The binder covered a face of the target built mainly from β-strands, where aromatic and aliphatic side chains formed a central patch bordered by acidic loops. The target was immunity protein 10 of a polymorphic toxin system from Pseudomonadota, possibly a single domain of it, and the binder was a helical miniprotein of 80 residues. The structures, like every effect on binding, were computed rather than measured.

Target sequence: MELHATVGAATSDIDDDESCANIYCHDAQQDYCFSLLRFPEEASIEVMVHDQLTAHVKDLTVRLTGDTIKVELDERTAARLDGHTHYVIHLAPGEHDPVLLRAALKEIFDGKSGYRDDSASA

Starting binder: SLQELLQEVKELLEEAKRIPSYERWMRKNPEFAKMMEDNIATIESPQSSEQEVAKAATMLKGELRFLIMVLDQIEERKQQ

Co-folded model of the target and the binder:
């Protein structure tokens, strides 16, 4: 599934045990969202897509290249959502903080092997 | 209809604001909060076309449904 999205990202706050690391991507033209969320000390990542379809996973494949996020879900996870196993998410240039996006993804995938940042070094 | 969408968005916003962690979450997630504020501003602006309002309301609905699910989880964690 190919998305052209805005993204909001946040890391957890050390002073606030109610915070979580998250990214929220929303394609307004398709009315479709893709989000990842992880609370501190939780082992699972919550994936939410579209209209409140959610799944908890131990890991998933995410690759960040420039302003593009590529996602791979296994068939079982995709079936618990809306059936899409692949996402290509193009982010609007200049509409997000790329440092914050990378920090949020690093925290979401802390202790996990599914995330790679293939961006050229700044 | 647009009027039905706007009413749904109004109800979701009222629901989200009643959740105790709403204000703190919005302060801790400024990029997300800006997305919501920009969409609200578009809906409320007399300069917006009907198509622009419909797009902003659709985006705000998605943002609010995500937000309510996150706030519900935060409230559940407080009770552990």
């Amino acid at each position: 599934m190919e998305l052209h999205a805005t993204v909001g990202a946040a890391t957890s706050d050390i002073d606030d045990d109610e915070s979580c690391a998250n990214i929220y991507c929303h394609d307004a033209q398709q009315d479709y969202c893709f989000s990842l969320l992880r609370f501190p000390e939780e082992a699972s990542i919550e994936v939410m897509v579209h209209d409140q379809l959610t799944a908890h996973v131990k890991d998933l494949t995410v690759r960040l290249t420039g302003d593009t996020i590529k996602v791979e879900l296994d068939e079982r996870t995709a079936a618990r959502l809306d059936g899409h196993t692949h996402y290509v998410i193009h982010l609007a240039p200049g509409e997000h903080d790329p440092v914050l996006l990378r920090a949020a993804l690093k925290e979401i995938f802390d202790g996990k092997s599914g995330y790679r940042d293939d961006s050229a070094s700044a | 209809s647009l009027q039905e969408l706007l009413q749904e968005v109004k109800e979701l916003l009222e629901e989200a604001k009643r959740i105790p962690s709403y204000e703190r979450w919005m302060r801790k997630n400024p990029e997300f909060a800006k997305m919501m504020e920009d969409n609200i501003a578009t809906i409320e602006s007399p300069q917006s076309s009907e198509q622009e309002v419909a797009k902003a309301a659709t985006m705000l609905k998605g943002e609010l449904r995500f937000l309510i699910m996150v706030l519900d989880q935060i409230e559940e964690r407080k009770q552990q």

The binder's fourth helix lay across the patch, setting Phe66, Met69 and Val70 against a surface that included target Tyr24, Ser35, Leu37 and Met48. The end of that helix reached target Phe39 and the nearby glutamates. The third helix met target Tyr24 through Phe32 and Met35, while Arg24 and Lys28 of the second helix formed salt bridges with an acidic loop. Each mutant was compared with its parent, the best design up to that point.

G62P, in the fourth helix, gave a far poorer predicted binder. The backbone of Gly62 had hydrogen-bonded to target Tyr24, whereas proline rested against target His26. Binder Lys55, Thr58 and Met69 also lost contacts with target Ala28, Asp31 and Gln52, respectively. Proline lacks an amide hydrogen and probably distorted the helix, which would explain losses on both sides of the mutation.

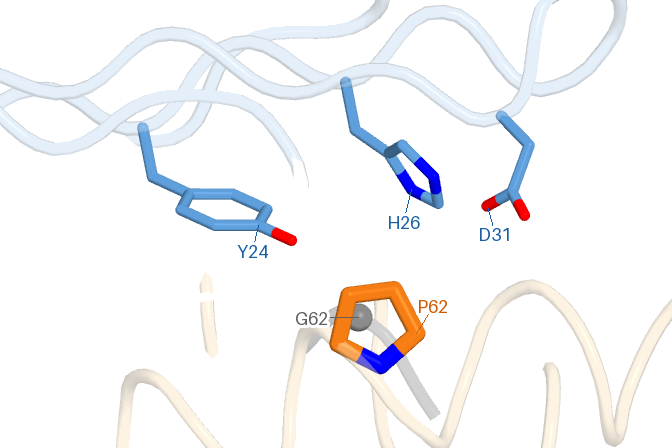
G62P beside target Tyr24, His26 and Asp31, with the old residue in gray, the new one in orange and the target's residues in blue. Here and below, any dashes link polar atoms that lie close in one sampled model; a bond that most other predictions lack is treated as absent in the text.

K55Q, earlier in the same helix, was computed to be favorable and was carried forward. Lysine and glutamine both lay against target Ala28, so the contacts did not explain the gain from removing this positive charge.

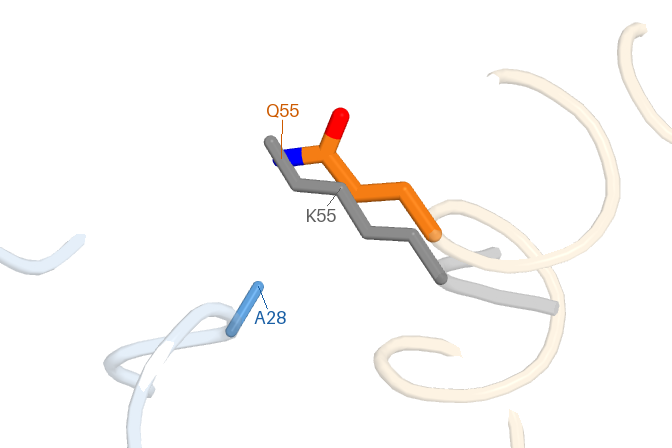
K55Q next to target Ala28.

With R77P, near the end of the fourth helix, the modelled interface deteriorated. Arg77 had leaned on target Phe39 and formed a salt bridge with target Glu42, but proline made no lasting contact. The neighboring binder residue, Lys78, also lost its packing and salt bridge with target Glu18. Arginine appeared to suit this edge by offering a hydrocarbon stem to the ring and a charged tip to the acid.

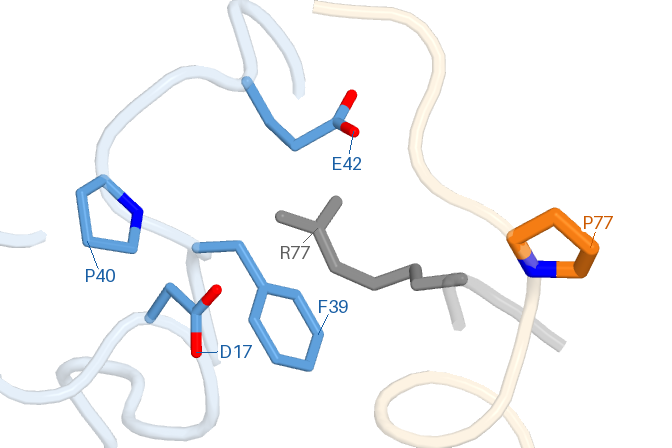
R77P with target Asp17, Phe39, Pro40 and Glu42.

G62A produced a better predicted binder, and the parent now carried it together with K55Q. Alanine only grazed target Tyr24, His26 and Asp31, and the backbone hydrogen bonds from binder positions 62 and 63 to that tyrosine disappeared. Elsewhere, binder Met35 gained contacts with target Thr6 and Val7, and binder Arg65 recovered a hydrogen bond to target Gln52. Alanine favors a helix more than glycine or proline does, so it may have steadied this segment while remaining small enough to fit.

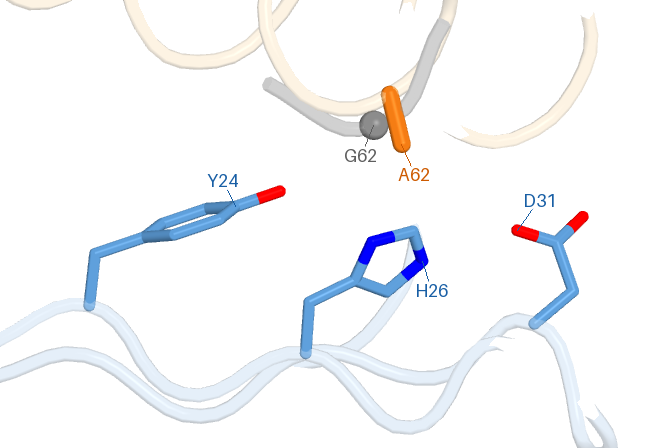
G62A among target Tyr24, His26 and Asp31.

N29H, in the loop between the second and third helices, was computed to be strongly unfavorable. Asn29 had hydrogen-bonded to target Asn22, while histidine merely brushed that residue and target Ala10. Binder Glu31 also lost its contacts with target Asp97 and Leu100, and new contacts from binder Glu63 and Met69 did not compensate. The larger ring probably could not reproduce the geometry of the short amide.

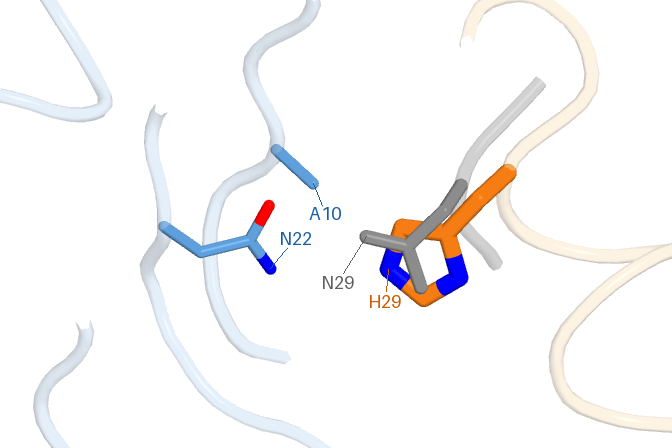
N29H near target Ala10 and Asn22.

F66I, at the center of the fourth helix's binding face, made a much poorer predicted binder. Phenylalanine had covered target Tyr24, Ser35 and Met48. The mutant could not be placed reliably on the target, so its contacts were uncertain. A shorter, β-branched side chain presumably could not span the surface that the flat ring had occupied.

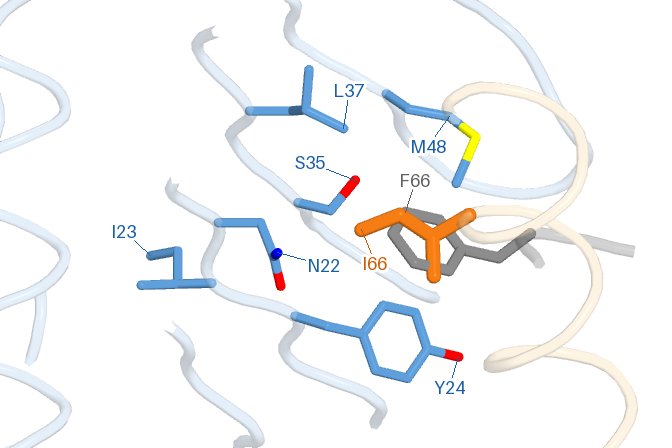
F66I with target Asn22, Tyr24, Ser35, Leu37 and Met48.

E31F, in the third helix, caused the modelled interface to deteriorate. Glu31 had hydrogen-bonded to the backbone of target Ala9 and Asp97 and touched target Leu100, although it sat close to the negative charge of that aspartate. Phenylalanine removed the like-charge pairing and lay against target Asp97 and Leu100, while binder Arg24 gained packing with target Glu18. These gains apparently did not repay the lost hydrogen bonds.

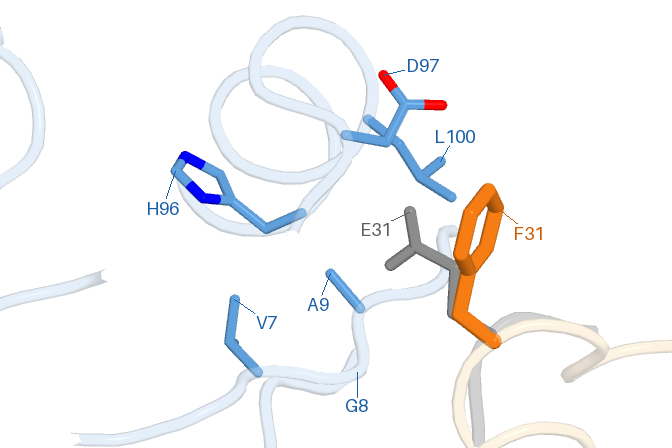
E31F beside target Gly8, Ala9, Asp97 and Leu100.

R65M, in the fourth helix, was computed to be roughly neutral and was not kept. Methionine preserved the packing against target Gln52 but gave up arginine's hydrogen bond to it and the salt bridge to target Asp51. Those polar contacts seemed to add little overall, perhaps because water competed for them.

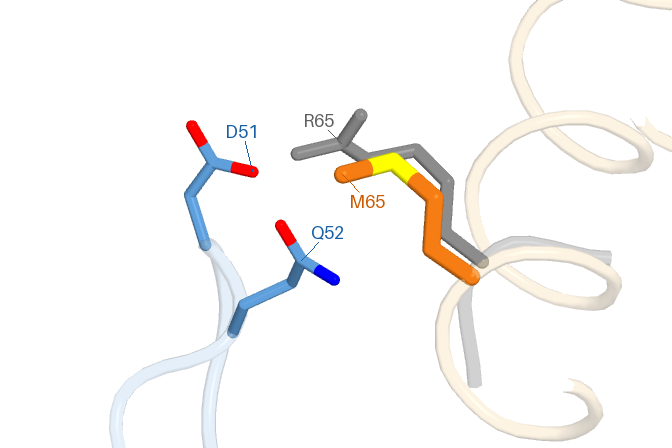
R65M alongside target Asp51 and Gln52.

E31R yielded a poorer predicted binder. Although its charge complemented target Glu95 and Asp97, arginine only skimmed them and their surroundings, and it made neither of glutamate's hydrogen bonds to the target backbone. Binder Met35 also lost touch with target Thr6 and Val7. Fitting the backbone appeared to matter more here than matching the local charge.

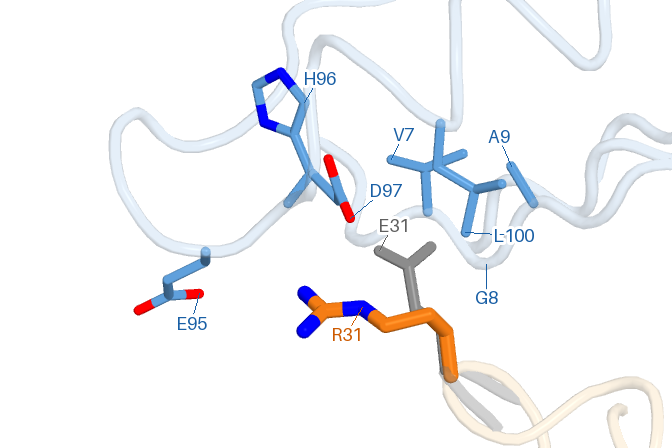
E31R with target Gly8, Ala9, Glu95, His96, Asp97 and Leu100.

Q55N left the modelled interface about as good as before, and the parent retained glutamine. By this stage Gln55 made only glancing contact with target Ala28, and the shorter asparagine made no persistent contact at all. The earlier benefit at this position may therefore have come from removing lysine more than from any specific glutamine interaction.

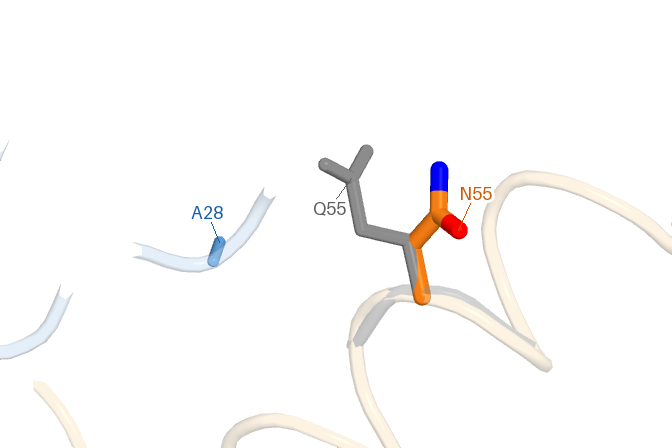
Q55N next to target Ala28.

Q73S, toward the end of the fourth helix, was computed to be highly unfavorable. Like glutamine, serine touched target Phe39 and hydrogen-bonded to target Glu46, so the contacts did not account for the large loss. One possibility was that the shorter side chain buried less surface while reaching the same partners.

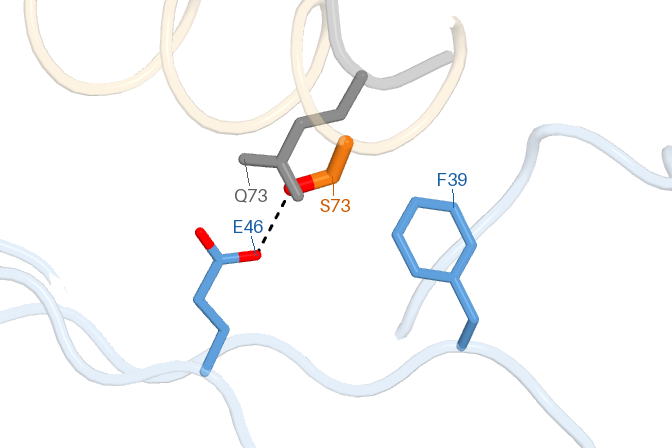
Q73S with target Phe39 and Glu46.

After F32Y, in the third helix, the modelled interface deteriorated sharply. Phenylalanine had rested on target Tyr24. Tyrosine kept that contact, spread over target Gly8, Ala9, Ala10 and Asn22, and hydrogen-bonded to the Gly8 backbone and to Asn22. The fourth helix gained contacts too. However, binder Asn29 lost its bond to target Asn22, binder Glu31 its bond to the target Asp97 backbone, and binder Met35 its contact with target Thr6. The added hydroxyl may have displaced interactions worth more than those it created.

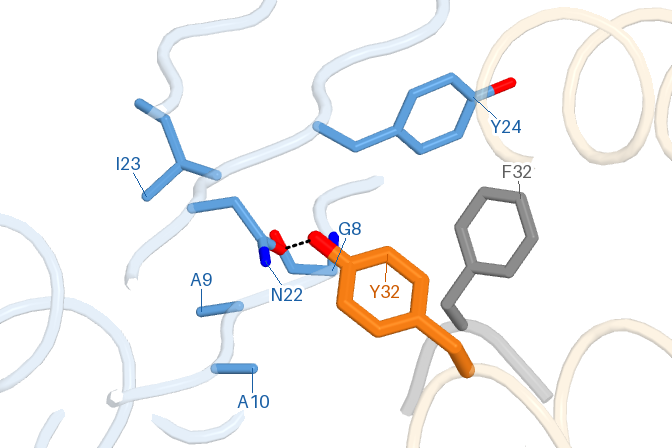
F32Y among target Gly8, Ala9, Ala10, Asn22 and Tyr24.

The F32V mutant was a far poorer predicted binder. Valine touched target Gly8 instead of Tyr24, and hydrogen bonds were lost from binder Glu31 to the target Asp97 backbone and from binder Arg65 to target Gln52. Together with the tyrosine result, this suggested a site that needed the reach of a ring but did not tolerate an extra hydroxyl.

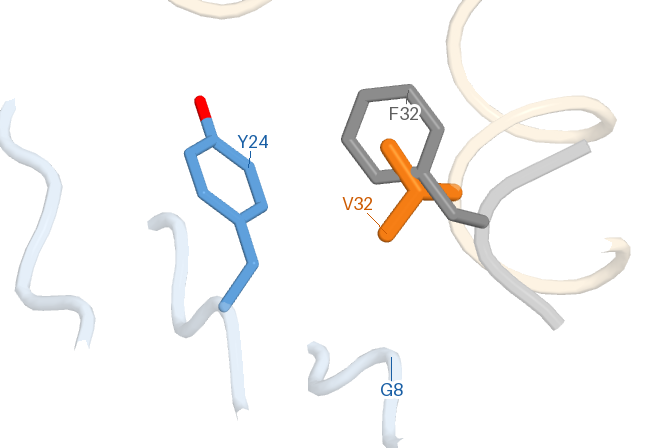
F32V near target Gly8 and Tyr24.

E31Q made little difference to predicted binding, so glutamate stayed. Glutamine lay against target Gly8 and kept the hydrogen bond to the target Ala9 backbone, while giving up target Asp97 and Leu100. Of the replacements tried here, it alone preserved the Ala9 bond and it alone matched the parent, which pointed to that bond as the useful feature.

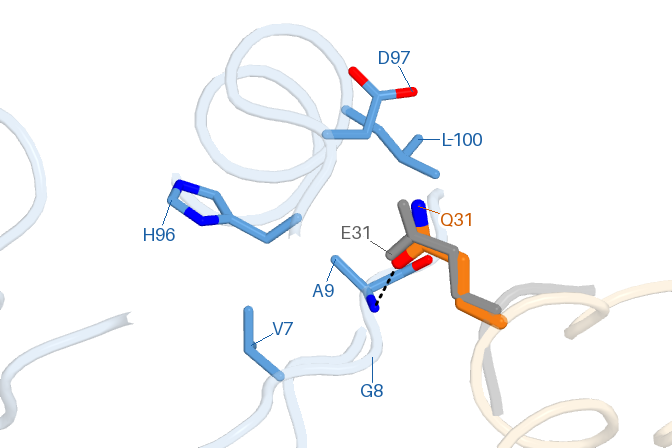
E31Q beside target Gly8, Ala9, Asp97 and Leu100.

R77P, made again on the parent that now included Ala62, was computed to be unfavorable. As before, arginine's contacts with target Phe39 and Glu42 vanished, along with those between binder Lys78 and target Glu18. The repeated effect on a neighbor suggested that proline disturbed the end of the helix as well as removing a useful side chain.

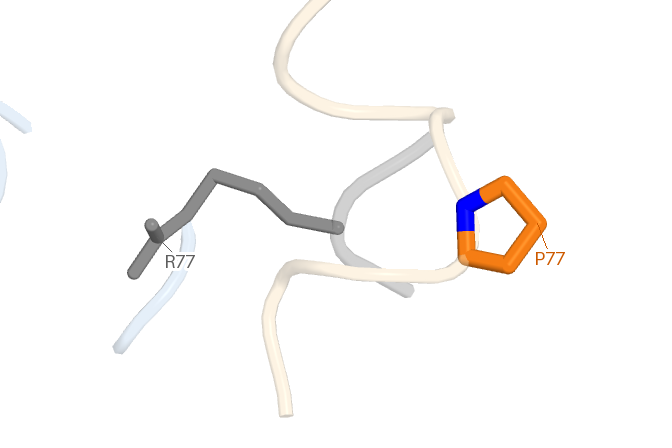
R77P, with the old binder laid onto the new pose and no target residue close enough to be drawn.

F66G resulted in a much poorer predicted binder. Glycine removed the entire side chain that had met target Tyr24, Ser35 and Met48, and no dependable arrangement of the complex emerged. As with isoleucine, loss of the broad ring was the likely cause, perhaps compounded by a more flexible helix.

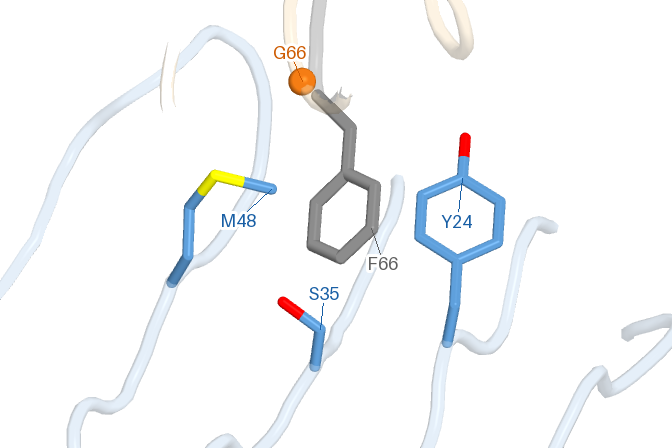
F66G laid onto the parent's pose, with target Tyr24, Ser35 and Met48.

With F66W the modelled interface improved, and this mutant became the parent. Tryptophan maintained phenylalanine's packing against target Tyr24, Ser35 and Met48 and added a hydrogen bond to the serine. Binder Glu63 also gained packing and a hydrogen bond with target His26. An indole offers a wide aromatic face with an NH donor, which plausibly suited a hydrophobic patch containing a hydroxyl group.

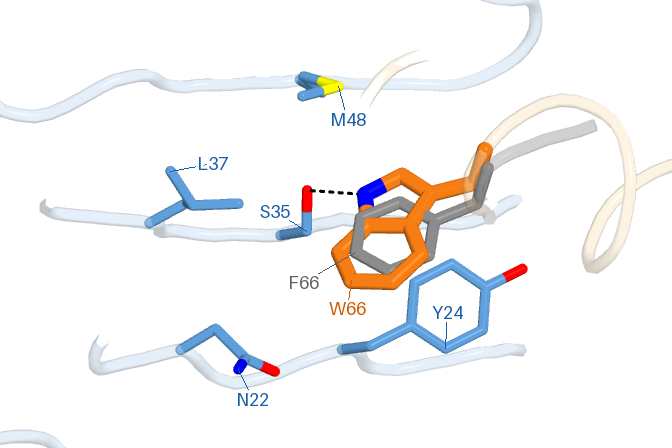
F66W with target Asn22, Tyr24, Ser35, Leu37 and Met48.

I74K, late in the fourth helix, was computed to be very unfavorable. Isoleucine had sat against target Glu18 and Phe39. Lysine kept both contacts and added a salt bridge to target Asp16 and a hydrogen bond to the Glu18 backbone, while binder Trp25 and Met69 gained packing elsewhere. The contacts thus did not explain the loss, although partly burying a charge in place of a hydrophobic group may have been costly.

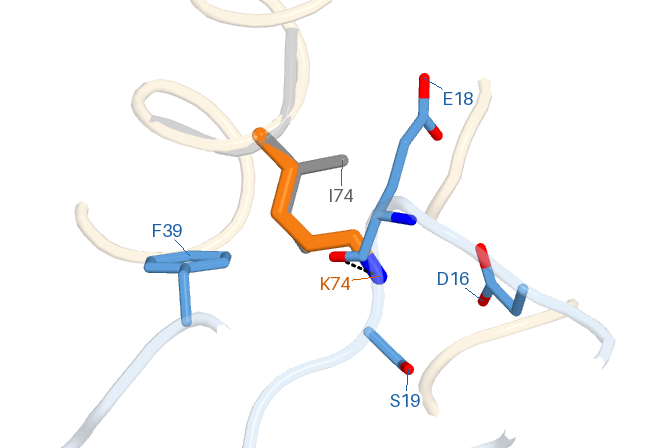
I74K near target Asp16, Glu18, Ser19 and Phe39.

The best design overall combined K55Q, G62A and F66W. It was a far better predicted binder than the starting design, and its interface was modelled with confidence.

Final binder: SLQELLQEVKELLEEAKRIPSYERWMRKNPEFAKMMEDNIATIESPQSSEQEVAQAATMLKAELRWLIMVLDQIEERKQQ

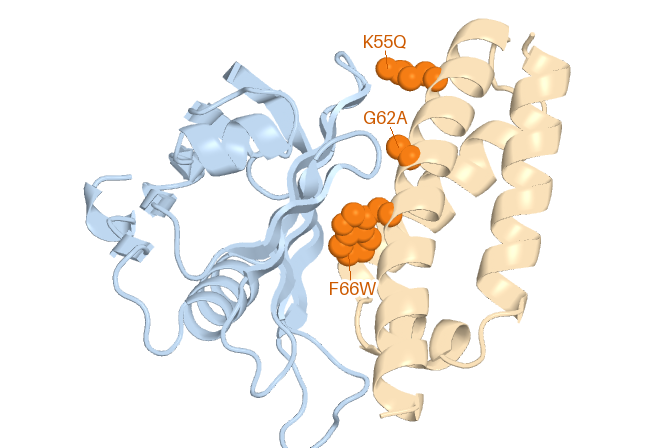
The whole final complex, with the target in pale blue, the binder in pale orange and the side chains changed by K55Q, G62A and F66W as orange spheres.

The predictions favored a binder anchored by aromatic residues around target Tyr24. Binder position 66 needed a large ring, with tryptophan the best tried, and position 32 preferred phenylalanine to either tyrosine or valine. Alanine was the best residue tried at binder position 62, and a neutral amide served well at 55, while 65 accepted methionine in place of arginine.

Around that core, the predictions favored binder Asn29 facing target Asn22, and glutamate or glutamine at binder position 31 to reach the target Ala9 backbone. Near target Phe39, they favored the binder's long polar Gln73, hydrophobic Ile74 and basic Arg77. The changes to avoid were proline in the fourth helix, nonaromatic replacements for the two anchors, and lysine at position 74. Additional hydrogen bonds or complementary charges were not enough on their own to improve predicted binding, particularly where they displaced existing contacts.